Engineer: The target is an SMI1/KNR4 family protein from Pseudomonadota, possibly one domain of it: MHATDDECLAWWLACARAYAGLWEGHASQAGLAPSSRAELDALEQRLGCPLPPLLRAYHARIGALNLCENLCSVTQADLASIEPLRAAYPGIADILEDAQDADEQWQLVDQLVAFGDYLGNGNVWCFHRETGEVWYFDHDSAPMLTRMFSDVGGYLDALMYKCLLEVHEQEDDEDTLRRHLGDAIVDKWMY

The starting nanobody, numbered sequentially along its chain, is: QVQLVESGGGLVQPGGSLRLSCAASGFDFGFYVFNWYRQVPGQGLEWVTSIGVFGITAYADSVKGRFTVSRDNPKSTVSLQMNSLKPEDTGVYYCMARYIFRRSEYHWGQGTQVTVSS

Co-folded model of the target and the binder:
Amino acid sequence: MHATDDECLAWWLACARAYAGLWEGHASQAGLAPSSRAELDALEQRLGCPLPPLLRAYHARIGALNLCENLCSVTQADLASIEPLRAAYPGIADILEDAQDADEQWQLVDQLVAFGDYLGNGNVWCFHRETGEVWYFDHDSAPMLTRMFSDVGGYLDALMYKCLLEVHEQEDDEDTLRRHLGDAIVDKWMY
Amino acid sequence: QVQLVESGGGLVQPGGSLRLSCAASGFDFGFYVFNWYRQVPGQGLEWVTSIGVFGITAYADSVKGRFTVSRDNPKSTVSLQMNSLKPEDTGVYYCMARYIFRRSEYHWGQGTQVTVSS
């Protein structure tokens, strides 16, 4: 039912505005700016694949949100930062140089498109171009690639929850989050 | 056994008010985004409003300024205060709960009829 996507986007926009308001007055917290259909079409042509429908809809209605503390943006300020993972982090070649499963990991890397970052530390969020699953690339710690969400909608829901914790000055309830999201997500994302 | 039960519908004159209630049970109320939808005669299902974690709200343009959604986590209820009602607001109103961490897990109530007419 397409109606559920529309209310998710409306609620995500309300969350994003609340978070942006927390950072009002900071130069790096520019307001939300939706992307045009022409810009999104050009991006998909350059990528050689469509965006996941909810990621495309997010950018059409809401736009990039720059997060400068514990949360990463969905994308950079422009759509040029959405790019194949291999191009986004060329250093993967060094990470995989001596890996016993390098061929298998390269096959996965070549299916991933970076669409967000975490604190600007070189770790990025990716979507899988064929399945729409969301993967996390960790340049510092094994495993290098972790499947985190079944789709971008799940990622956006979790991202907005983390944004609201900061808006309301609340700490995560780690035990509750582990029961709902699982250990893999909490271990990678909450550290 | 997640359950949602709407109440508070009825017949009201144009310009009047109604307050709908949605009683929820069988889940951790605080981790759900709650929505009101309506089925208007001759039209499809229309999203009306959302209230999520920490009380963040969103409204459809057609009801903004007239409707107010609220939640009471201790009582596991969501309320919709509808003011300045118009004949166009007539329909069956549904409560829907969406789990914040699994988008495909939706729960719908049975609906409550709102009729706005002279």

Analyst: Every structure and binding outcome here comes from computation rather than measurement.

Engineer: What happens with I to F at position 56, in the binder's CDR2?

Analyst: Predicted binding is stronger, and the swap is kept. I56 lies against the target's W11, A14 and L164. F56 retains those neighbors and also reaches C15, A18 and H168, while binder S50 gains contact with W11. The broader ring probably fills this mostly nonpolar patch better, outweighing the loss of a backbone hydrogen bond to W11, binder A58's contact with A10, and binder R103's salt bridge to D151.

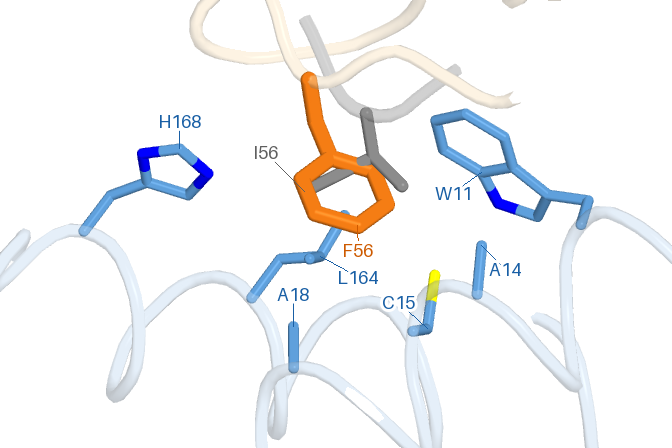
I to F at position 56 beside target W11, A14, C15, A18, L164 and H168, with the old side chain gray, the new one orange and target residues blue. Here and below, any dashes link polar atoms that lie close in one sampled model; only those that persist from model to model count as bonds in the text.

Engineer: And F to I at position 54, in the same loop?

Analyst: That is predicted to weaken binding greatly, so F54 stays. Its ring rests on the target's Y161, L164, L165, H168 and Q170, whereas the mutant has no reliable docking arrangement. Isoleucine is also hydrophobic, but may be too short to span that surface.

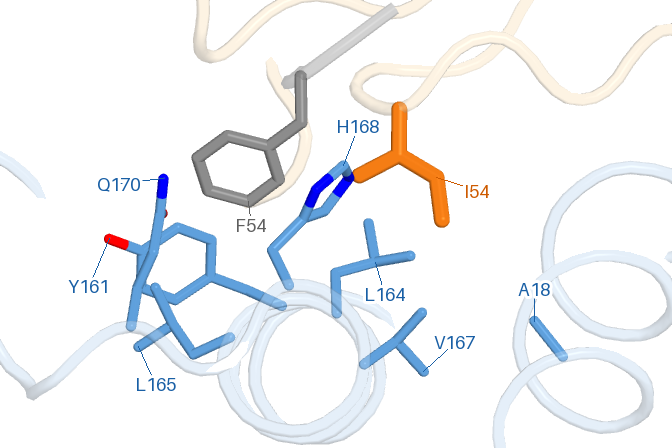
F to I at position 54, with target Y161, L164, L165, H168 and Q170.

Engineer: How about F to T at position 31, in CDR1, together with F to W at position 56?

Analyst: The pair is predicted to destabilize the complex severely and is dropped. F31 touches the target's Y161, T176 and H180, and F56 covers the patch around W11. The mutant's placement is uncertain. Threonine offers less nonpolar surface and tryptophan may crowd its site, but their effects cannot be separated.

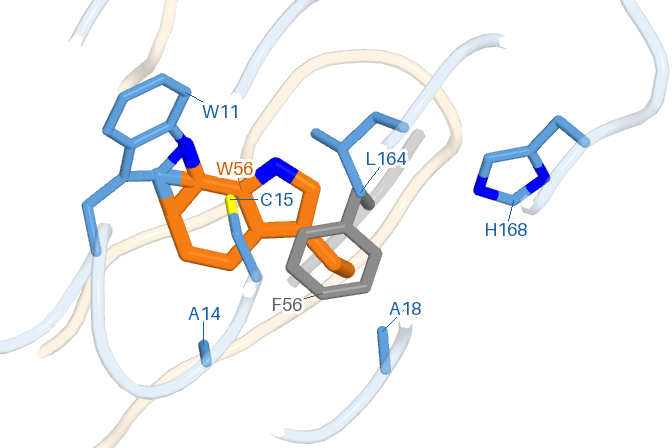
F to W at position 56, with target W11, A14, C15, A18, L164 and H168.

Engineer: What does F to V at position 54 do?

Analyst: Predicted binding is far weaker, and F54 remains. No dependable bound structure emerges. Like isoleucine, valine branches close to the backbone and probably cannot replace the ring's reach across the target's L164, L165 and H168.

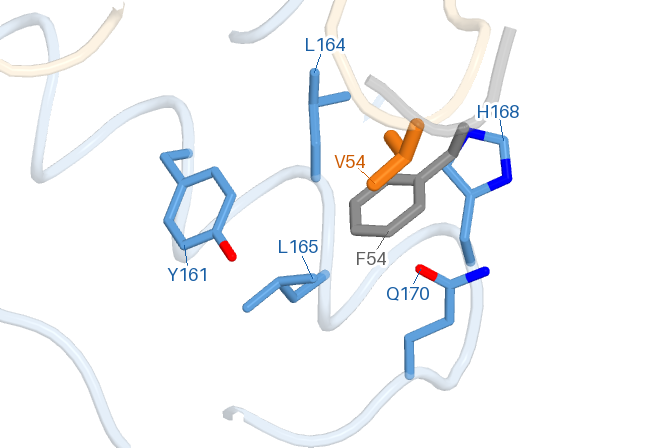
F to V at position 54, with target Y161, L164, L165, H168 and Q170.

Engineer: What about V to I at position 33, in CDR1?

Analyst: This swap is predicted to be helpful and joins F56 in the best design so far. Both side chains lie against the target's W11, and binder F31 loses contact with Y161, so the contacts alone do not explain the gain. Isoleucine's extra carbon may fit more snugly against the tryptophan ring.

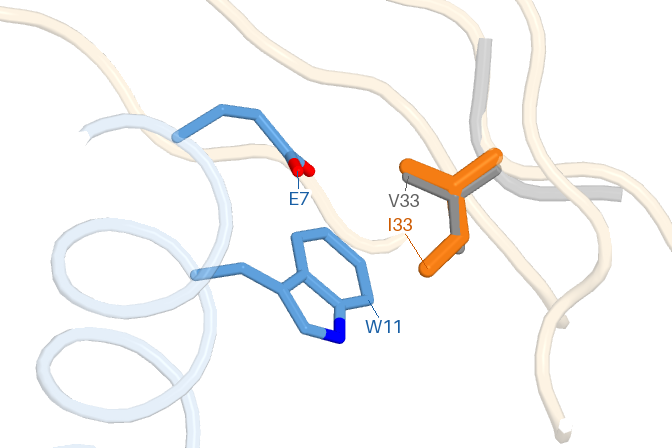
V to I at position 33, near target E7 and W11.

Engineer: How does F to K at position 56 fare?

Analyst: It is predicted to be very harmful, so F56 is retained. Lysine still touches the target's W11, A14 and L164 but gives up C15, A18 and H168, and binder S50 loses W11. A flexible, charged side chain seems poorly suited to this largely hydrophobic patch.

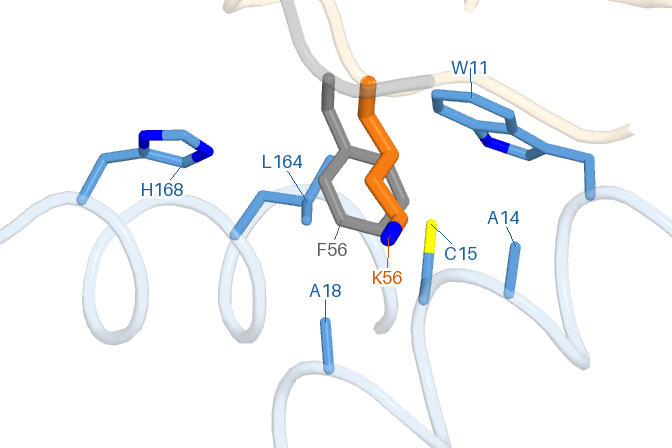
F to K at position 56, with target W11, A14, C15, A18, L164 and H168.

Engineer: And F to R at position 56?

Analyst: Predicted binding is much weaker, and the swap is discarded. The mutant cannot be placed reliably on the target. Arginine has a flat end, but its charge would probably be costly to bury where F56 meets the target's W11 and L164.

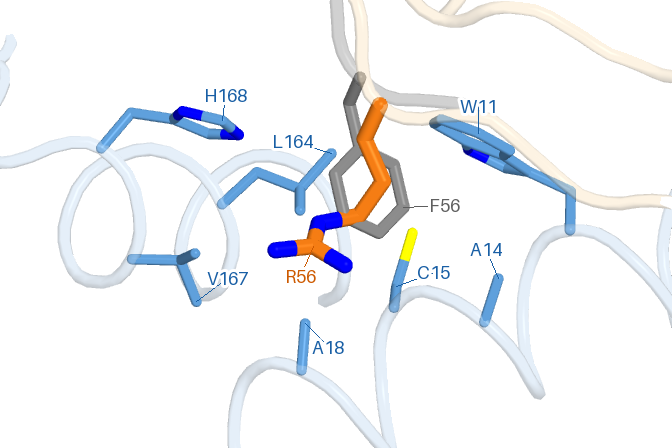
F to R at position 56, with target W11, A14, C15, A18, L164 and H168.

Engineer: What comes of Y to L at position 106, in CDR3?

Analyst: The swap is predicted to weaken binding sharply, so Y106 stays. Tyrosine rests against the target's T4, which leucine only grazes. Binder R103 regains its salt bridge to D151, but that does not compensate. The ring's fit against this helical residue may matter more than its small footprint suggests.

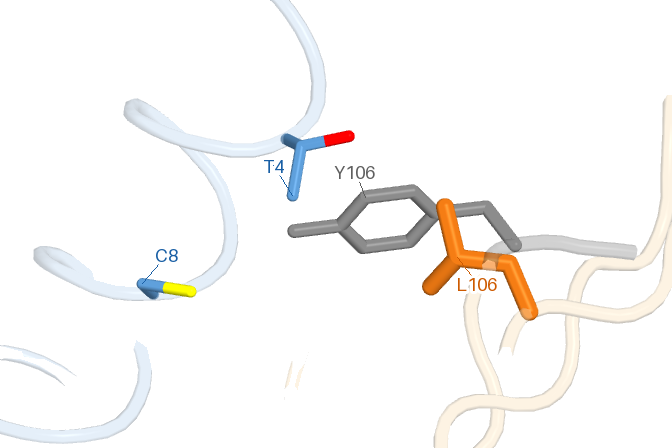
Y to L at position 106, near target T4 and C8.

Engineer: What about R to I at position 98, also in CDR3?

Analyst: That is predicted to destabilize the complex greatly and is not kept. R98 lies against the target's E7 and C8 and forms salt bridges with E7 and D157. With isoleucine, the binding arrangement becomes uncertain, probably because a short, neutral side chain cannot link those acidic groups.

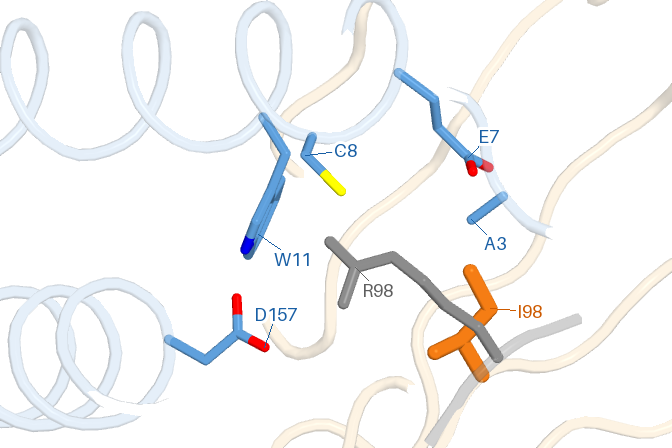
R to I at position 98, with target A3, E7, C8, W11 and D157.

Engineer: Suppose F to L at position 54 comes with Y to T at position 106?

Analyst: Predicted binding is far weaker, and both swaps are dropped. They remove the binder's rings from the target's L164 and L165 region and from T4, leaving no trustworthy model of the complex. Both positions look sensitive in the single mutants, so either swap could be responsible.

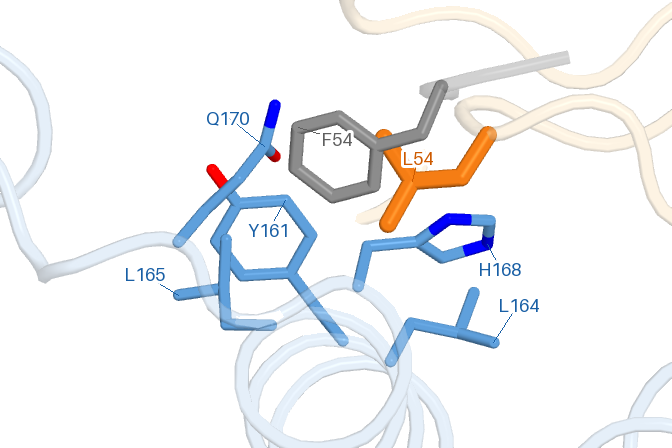
F to L at position 54, with target Y161, L164, L165, H168 and Q170.

Engineer: What happens with M to F at position 96, at the base of CDR3?

Analyst: It is predicted to be strongly harmful, so M96 remains. Methionine only brushes the target's T4 and E7. Phenylalanine merely grazes E7, and the binder shifts on the target. The rigid ring may disturb the surrounding fit without adding useful packing.

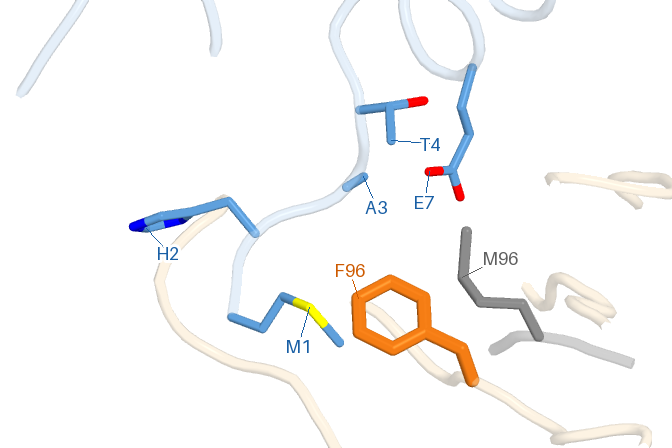
M to F at position 96, with target M1, H2, A3, T4 and E7.

Engineer: How about I to T at position 33 with F to L at position 54?

Analyst: Together they are predicted to weaken binding greatly, and neither is kept. The mutant has no convincing docked position. Threonine would put a polar group where I33 meets the target's W11, and leucine would remove the ring beside L164 and L165. Either or both could account for the loss.

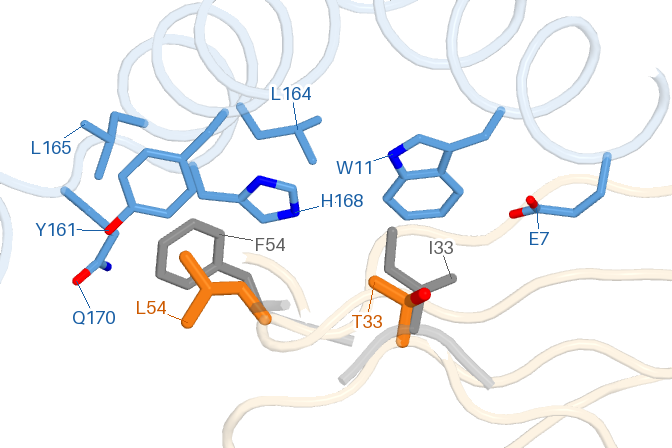
I to T at position 33 and F to L at position 54, laid onto the earlier design's pose, with target E7, W11, Y161, L164, L165, H168 and Q170.

Engineer: And G to N at position 55, in CDR2, with Y to H at position 99, in CDR3?

Analyst: This pair is predicted to stabilize the complex, and both swaps carry forward. Position 55 has no consistent target contact before or after. H99, like tyrosine, lies against the target's H180 and hydrogen bonds to it. Elsewhere, binder V53 gains L164, F101 gains L177, and R103 forms a salt bridge with D151. The loops may settle more closely, though neither swap can be credited alone.

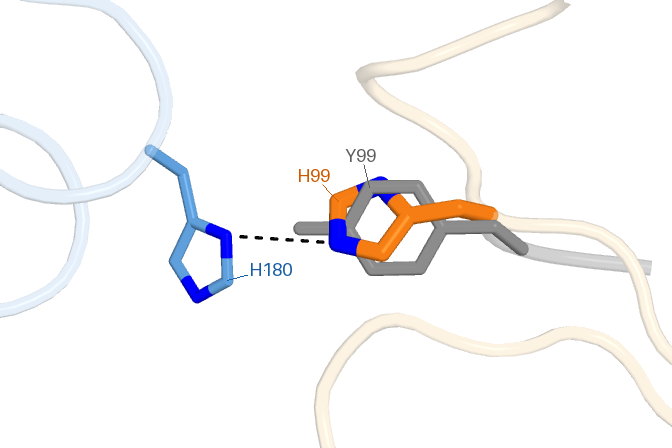
Y to H at position 99, beside target H180.

Engineer: What about F to V at position 31 with S to G at position 104, in CDR3?

Analyst: Predicted binding is stronger, so both enter the best design so far. V31 keeps the target's H180 but gives up F31's contacts with Y161 and T176. Neither residue at 104 steadily touches the target. Binder R103 now packs against D151, while H99 loses its hydrogen bond to H180. Glycine might let CDR3 adjust, but the contacts do not show which swap helps.

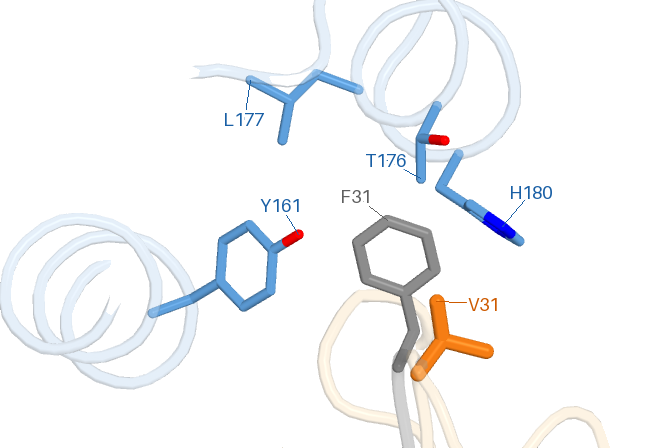
F to V at position 31, with target Y161, T176, L177 and H180.

Engineer: What does S to N at position 50, in CDR2, do?

Analyst: It is predicted to weaken binding, so S50 stays. Asparagine preserves serine's contact with the target's W11 and adds a hydrogen bond to E7. Binder Y37 also bonds to the backbone of A3, while R103 loses its packing against D151. The new bonds may not repay the cost of burying a larger polar group.

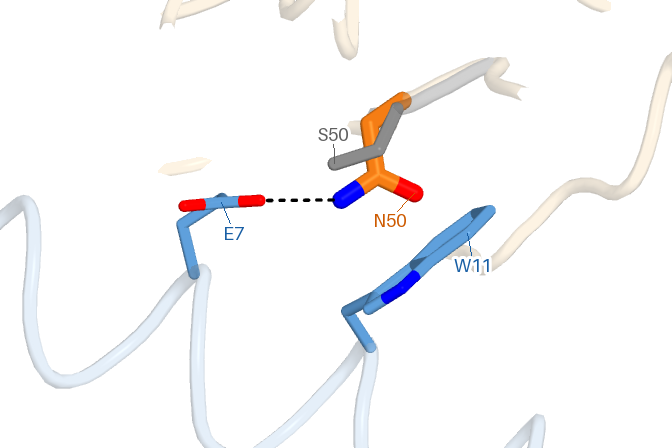
S to N at position 50, with target E7 and W11.

Engineer: How about I to L at position 51, in CDR2, with F to V at position 101, in CDR3?

Analyst: The combination is predicted to be harmful and is dropped. I51 skims the target's W11, while L51 has no regular contact. F101 touches Y161, L177, H180 and L181; valine keeps only L181 and picks up D157 and A158.

Binder D28 gains a salt bridge to R179, S50 bonds to E7, and I100 trades D157 for H180, but V53 loses L164 and H99 loses H180. Lost aromatic packing is a plausible cause, although the swaps are not separated.

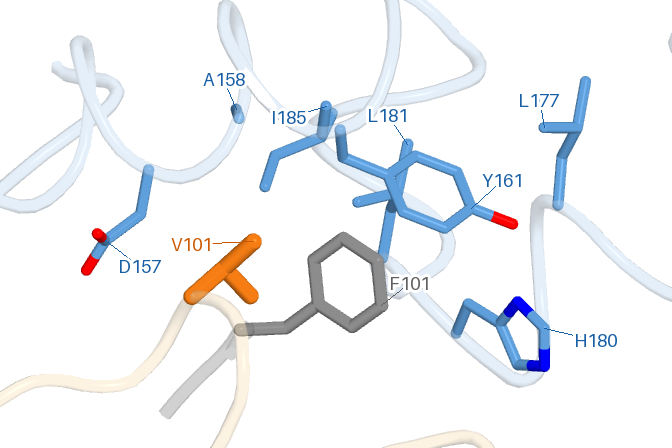
F to V at position 101, with target D157, A158, Y161, L177, H180 and L181.

Engineer: And G to Q at position 52, in CDR2, with Y to R at position 106?

Analyst: Predicted binding is much weaker, so neither is retained. Q52 presses against the target's W11, which glycine hardly touches, and R106 still meets T4. Binder H99 gains a hydrogen bond to H180, while R103 bonds to G153's backbone and packs against D157. However, binder L45 loses A3, S50 loses W11 and V53 loses L164. Crowding at 52, losing the ring at 106, or both could be responsible.

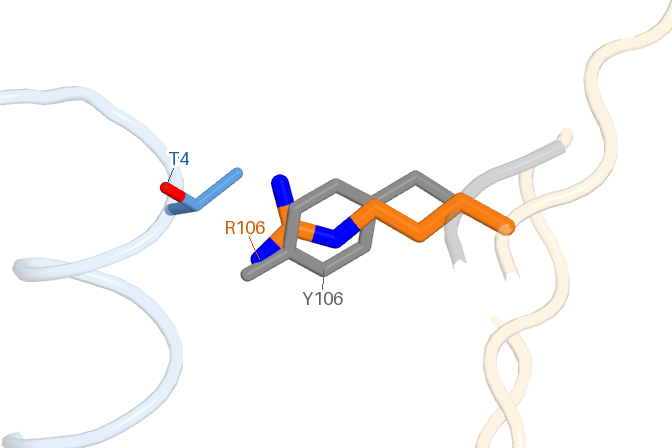
Y to R at position 106, beside target T4.

Engineer: Which design comes out best overall?

Analyst: It carries F to V at position 31, V to I at 33, G to N at 55, I to F at 56, Y to H at 99 and S to G at 104. Its predicted binding is much stronger than the starting design's, and its interface is modelled with confidence.

Its sequence is: QVQLVESGGGLVQPGGSLRLSCAASGFDFGVYIFNWYRQVPGQGLEWVTSIGVFNFTAYADSVKGRFTVSRDNPKSTVSLQMNSLKPEDTGVYYCMARHIFRRGEYHWGQGTQVTVSS

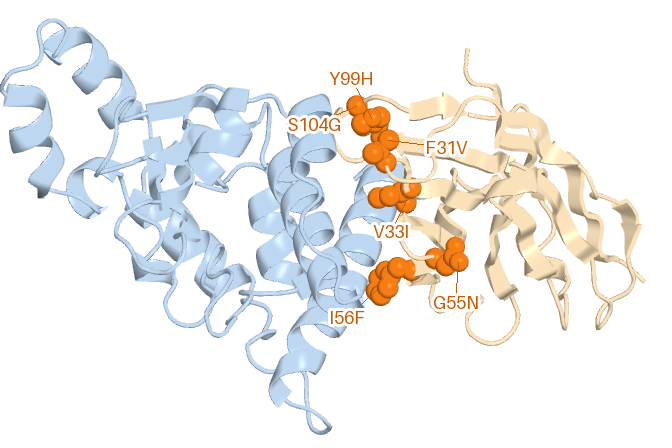
The whole final complex, with the target pale blue, the binder pale orange and side chains that differ from the start as orange spheres.

Engineer: What does this target want from a binder?

Analyst: The predictions favor hydrophobic coverage of its helices: binder F54 against L164, L165 and H168, F56 across W11, A14, C15 and A18, and I33 against W11. They favor Y106 beside T4 and, less certainly, F101 against Y161, L177, H180 and L181.

Positive charge suits the acidic sites, with binder R98 bridging E7 and D157, and R103 pairing with D151 and D157. V31 and H99 are accommodated beside H180, though their benefits, like those of N55 and G104, appear only in pairs.

The predictions argue against smaller aliphatic residues at binder position 54, positive charge at 56, leucine at 106, removing the arginine at 98, phenylalanine at 96 and asparagine at 50. Extra hydrogen bonds alone do not ensure stronger predicted binding.